Mutating a nanobody against MoaC from Pyrobaculum aerophilum

The target was the probable cyclic pyranopterin monophosphate synthase (MoaC) of Pyrobaculum aerophilum.

Target sequence: MIVDISKKPDVFRYARASANADVKKCNTAVAAKAATVASRYLPFLHPLPLSATAWCKDGKFYVEGIAHWQTGVEMDVLFGVLVGLLGSGAVKIENLRVEIKQKQTTPPIIENVNTSEAPITREGDLVASAYGRMKVVNLDIVKNPVEKGHPIYAAQTAAALNAKRLCELLGGPCPSVQHFKIEIITSDSVEVRTFIKARDITPAPEALFSAGVALLTIWDMIKKYEKDENGQYPYTYISELHLD

Starting nanobody, numbered sequentially along the chain: EVQLVESGGGLVQPGGSLTLSCAASGFTFSEYDLAWYRQAPGKKRELVAAIYSGGSTLYMDSVKGRFTISRDNAKNSVYLQMNSLRAEDTAVYYCARDNPYDEYFDYWGQGTLVTVSS

Every structure and binding outcome described here was computed, and none was measured.

The first variant carried E103W in the nanobody's CDR3. E103 formed salt bridges with target K148 and K223, lay against K224 and made a backbone hydrogen bond to K227. Predicted affinity fell. Tryptophan kept these neighbours and reached target V3, but the added surface probably could not replace the salt bridges. The starting design remained the parent sequence.

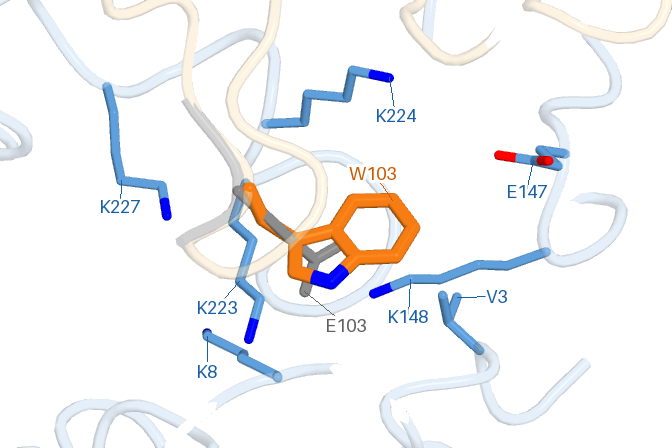
E103W, with the old side chain gray, the new one orange and target residues, including K148, K223 and K224, blue. These views use one predicted model apiece and draw its polar contacts as dashes; some don't hold up in repeat predictions, and the text doesn't count them.

Next came S53H in CDR2 with N99S in CDR3. S53 had no lasting contact, and N99 only grazed target K103. The modelled interaction got stronger, and this variant became the parent sequence. H53 brushed target E147 and S99 brushed target K8, while binder E31 gained a salt bridge to target K7. The benefit may have been indirect, and neither mutation could be credited alone.

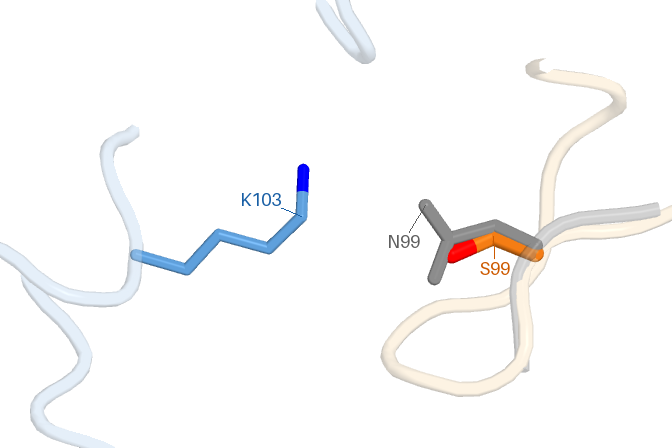
N99S beside target K103.

E103D shortened the side chain that paired with target K148 and K223. This variant was predicted to bind worse. Aspartate lost both salt bridges and paired with target K224 instead, suggesting that the position needed glutamate's reach as well as its charge.

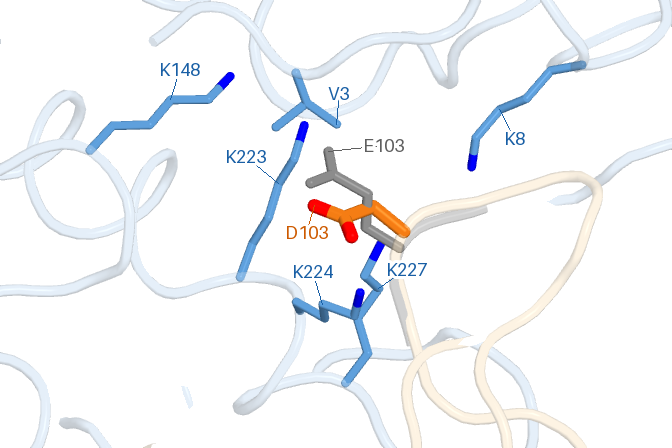
E103D among target K148, K223, K224 and K227.

In CDR2, H53S was combined with S56Y. H53 lay at the edge of target E147, and S56 had no regular partner. Predicted affinity was essentially unchanged, so the parent sequence stayed. Y56 hydrogen-bonded to the backbone of target P145 and rested on V146 and E147, although any gain may have been offset by the reversion at 53.

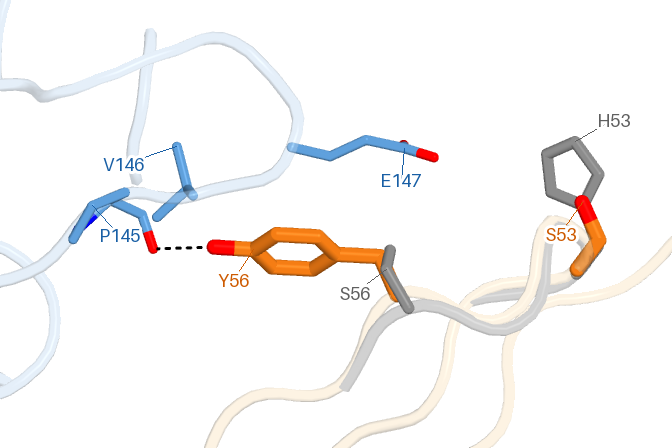
S56Y and H53S with target P145, V146 and E147.

Another variant paired H53S with S56R, again replacing the histidine near target E147 and the unengaged serine. It performed about as well as the parent sequence in silico and was set aside. Arginine only skimmed target V146 and E147, forming no salt bridge despite its opposite charge to the glutamate.

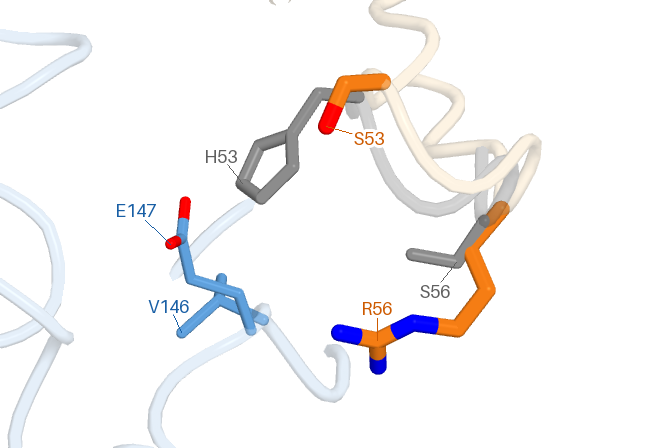
S56R and H53S near target V146 and E147.

The same two residues were then changed by H53S and S56N. The modelled interaction got slightly weaker. Neither new residue held a target contact, and binder E31 lost its salt bridge to target K7, which may account for the small decline.

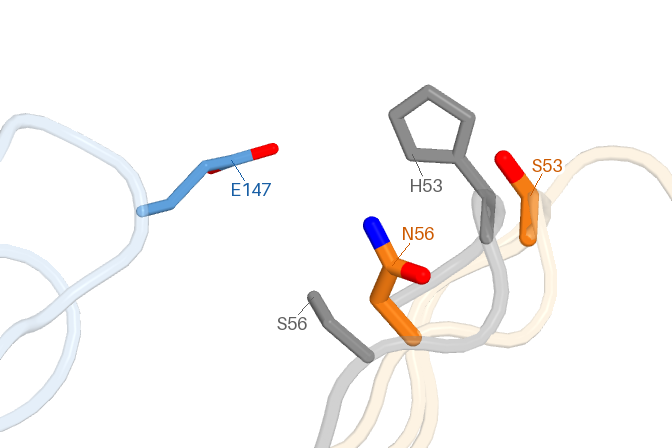
H53S and S56N with target E147.

H53S was next joined by Y101W in CDR3. Y101 sat against target P9, V11 and K103, with a backbone hydrogen bond to R13. This variant probably underperformed in silico and was not kept. Tryptophan preserved all but the V11 contact, and binder E31 again parted from target K7. The larger ring seemed to offer no advantage, though its effect was not isolated.

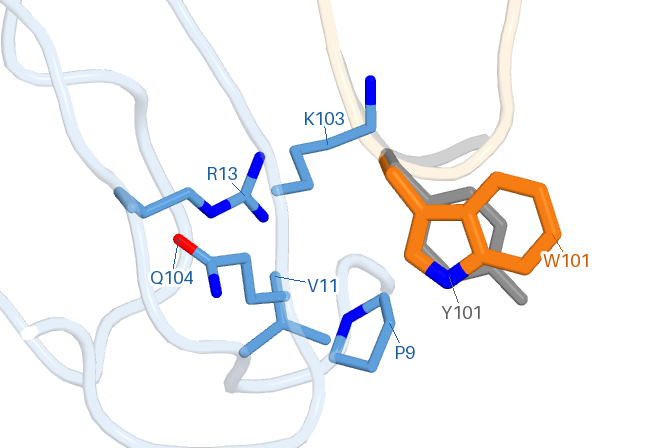
Y101W with target P9, V11, R13 and K103.

H53S was also tried with D98E, which lengthened a CDR3 acid already salt-bridged to target K224. Predicted affinity rose, and both mutations entered the parent sequence. E98 made the same kinds of contact as D98, so the contacts alone did not explain the gain. The longer side chain may have met the lysine with less strain.

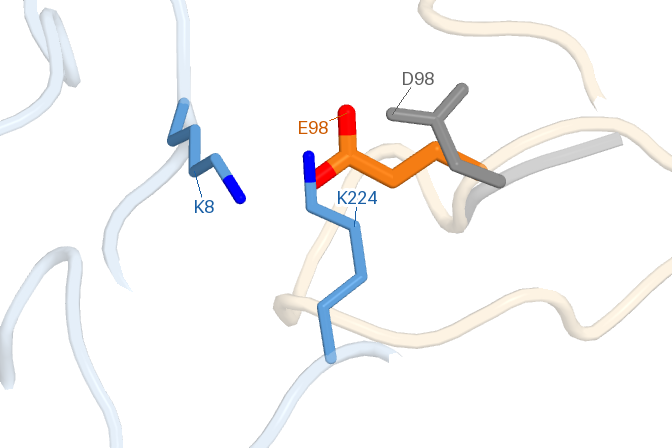
D98E with target K8 and K224.

G54S added a side chain at a CDR2 position with no persistent target contact. The modelled interaction hardly changed, and glycine was retained. Serine made only glancing contact with target E147, apparently too little to matter.

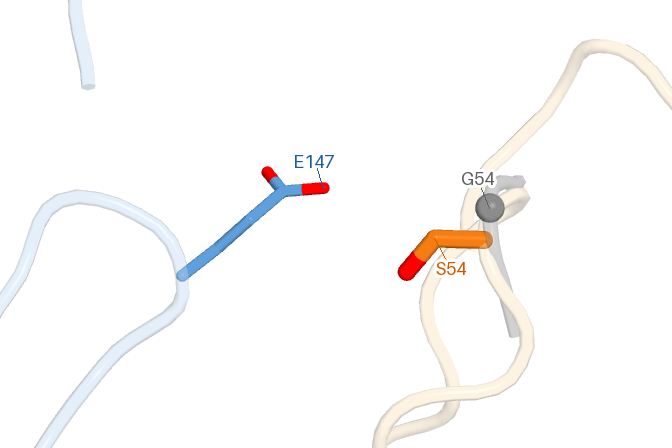
G54S near target E147.

E98D and E103Y together altered the glutamates that paired with target K224 and with K148 and K223, respectively. The variant was predicted to bind far worse. D98 kept its salt bridge, whereas Y103 lay against target V3 and the lysines without pairing with their charges. As with tryptophan, an aromatic ring seemed a poor substitute at 103, and shortening residue 98 may have added to the cost.

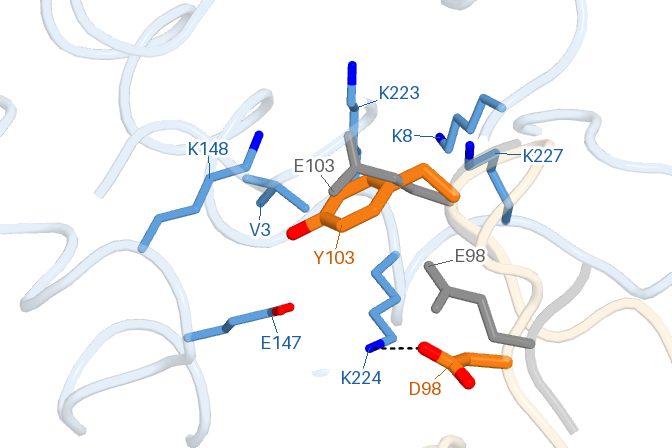
E103Y and E98D with target V3, K148, K223 and K224.

S56W placed a large ring where serine had no settled contact. Predicted affinity stayed level, and the mutation was not carried forward. Tryptophan spread over target P145, V146 and E147, so covering this loop was apparently not enough.

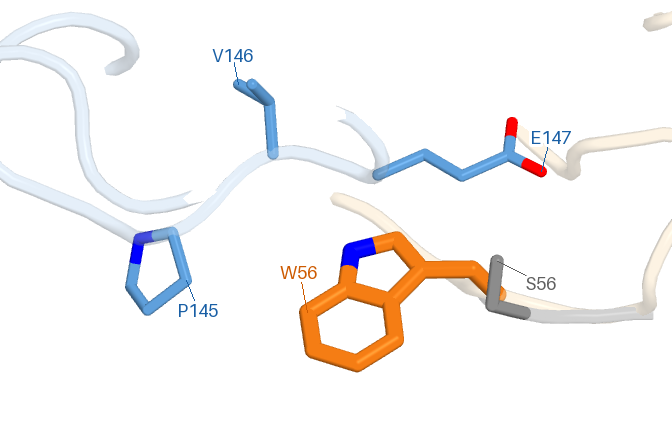
S56W with target P145, V146 and E147.

E98H replaced the glutamate that lay along target K224 and paired with its charge. Predicted affinity fell sharply. Histidine still touched K224 but made no salt bridge. Elsewhere, binder Y101 traded its backbone hydrogen bond to target R13 for one to K8, and binder E31 lost target K7. The acid at 98 therefore probably helped to seat CDR3.

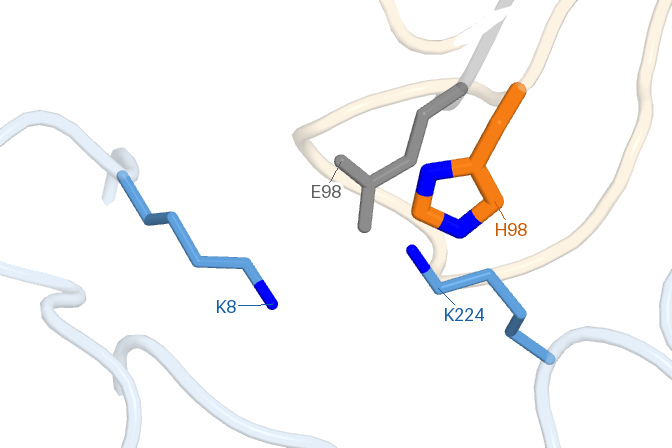
E98H with target K8 and K224.

S56W and E98D were then combined, changing the free serine and the glutamate paired with target K224. Together they were predicted to weaken binding. W56 rested on target V146 and E147, and D98 still formed the salt bridge. Because S56W alone had been neutral, the loss pointed to E98D and a preference for the longer acid.

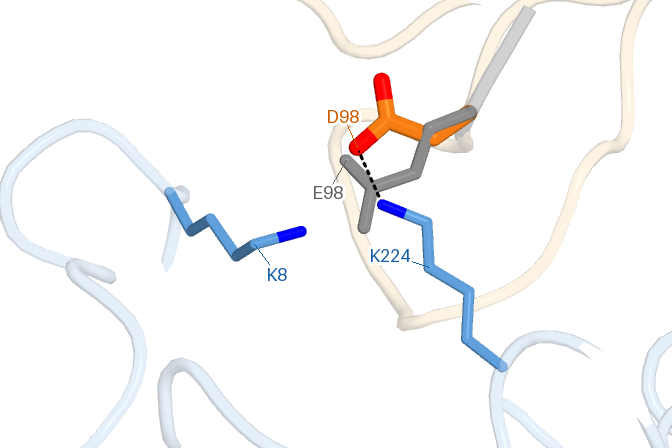
E98D with target K8 and K224.

S56Y was now made alone, at a serine that still lacked a partner. It slightly outperformed the parent sequence in silico and took its place. Tyrosine covered the same target residues as tryptophan had, P145, V146 and E147, but also hydrogen-bonded to the P145 backbone. That bond, absent with tryptophan, arginine and asparagine, plausibly supplied the small advantage.

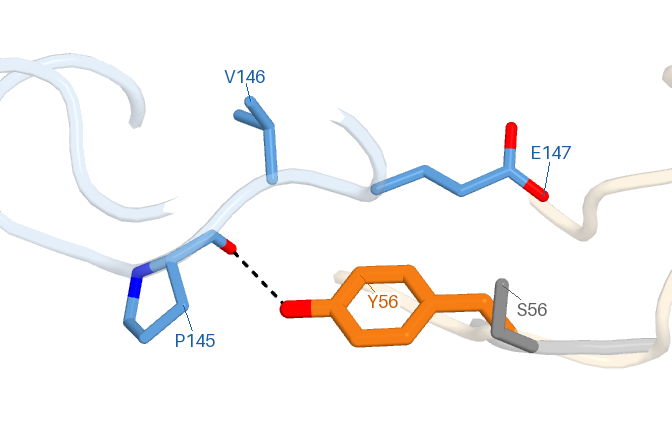
S56Y with target P145, V146 and E147.

The next variant carried A50S, E98D and Y107S. A50 touched target Y225, E98 paired with target K224, and Y107 had no stable contact. Predicted affinity fell slightly. S50 added a hydrogen bond to Y225, D98 kept the salt bridge, and S107 remained unengaged. The decline was consistent with a cost from E98D, but the three effects could not be separated.

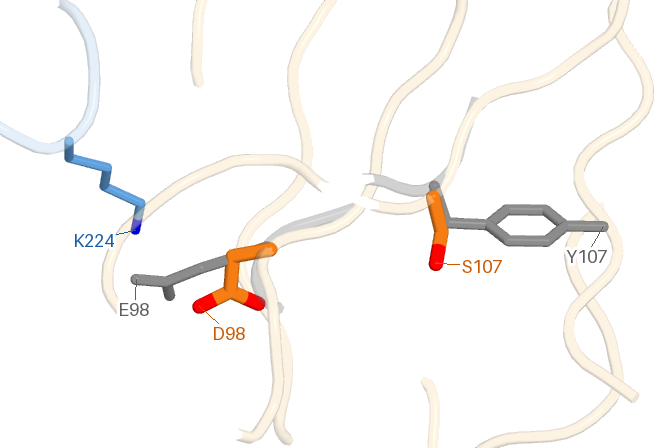
E98D and Y107S with target K224.

G54S was revisited with Y56 present, the glycine now just brushing target E147. The variant was predicted to bind better and became the parent sequence. This time serine hydrogen-bonded to E147, and binder L58 regained a contact with target I141 that had been lost on adding Y56. Since only residue 56 distinguished the two tests of G54S, the tyrosine probably helped to align serine and glutamate.

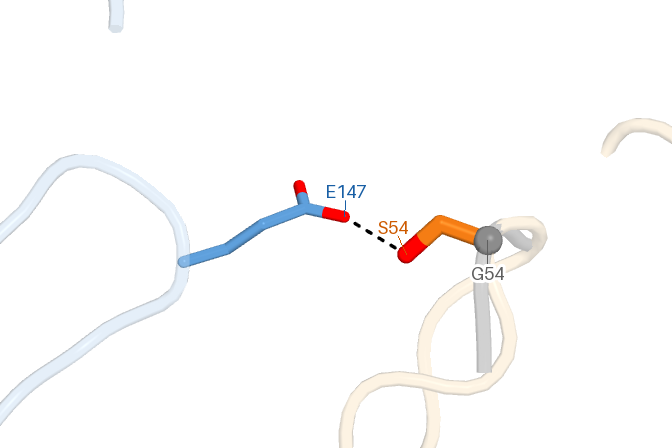
G54S beside target E147.

S54G, E98D and Y107S changed the serine bonded to target E147, the glutamate paired with target K224 and a tyrosine outside the interface. The modelled interaction got weaker, and the parent sequence stood. Glycine lost the hydrogen bond, while D98 retained its salt bridge. Undoing two favorable changes was the likely cause, with the role of Y107S unresolved.

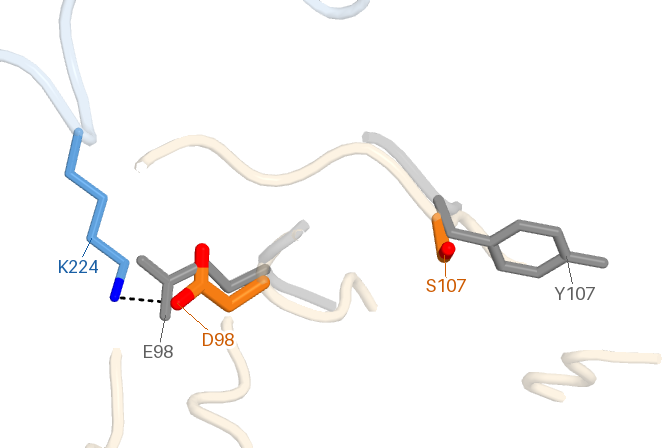
E98D and Y107S shown with target K224.

The best design thus carried G54S, S56Y, D98E and N99S. It was predicted to bind far better than the starting nanobody, and its interface was modelled with confidence.

Final sequence: EVQLVESGGGLVQPGGSLTLSCAASGFTFSEYDLAWYRQAPGKKRELVAAIYSSGYTLYMDSVKGRFTISRDNAKNSVYLQMNSLRAEDTAVYYCARESPYDEYFDYWGQGTLVTVSS

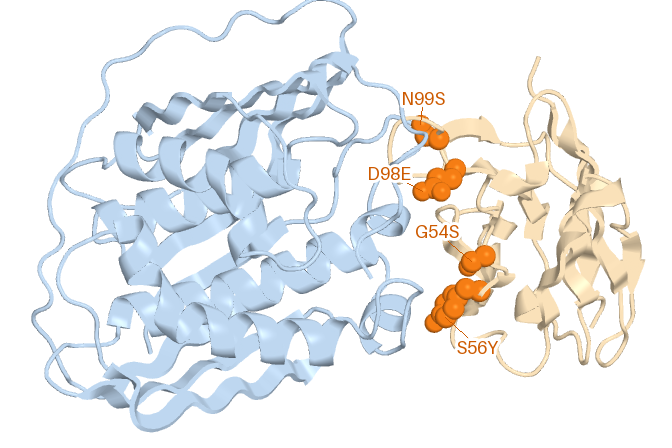
The final complex, with the target pale blue, the binder pale orange and the side chains that differ from the start as orange spheres.

Against this lysine-rich surface, the predictions favored acidic side chains of suitable length. Binder E103 paired with target K148 and K223, and binder E98 with target K224. The unmutated binder acids E31, D33 and D102 added salt bridges to target lysines. In CDR2, the predictions favored tyrosine at 56 together with serine at 54, hydrogen-bonding to the target loop from P145 to E147. Tyrosine was probably preferable to tryptophan at 101, and the contribution of S99 was never isolated.

Binder L47, L58, M60 and F105 covered the target patch around I141 and Y225, and binder Y104 lay on the target loop from K227 to G231, although none of these was varied. The changes to avoid, by these predictions, were shortening either CDR3 glutamate, putting histidine at 98 or putting an aromatic ring at 103. Added bulk at 56 was favored only when it also brought a hydrogen bond.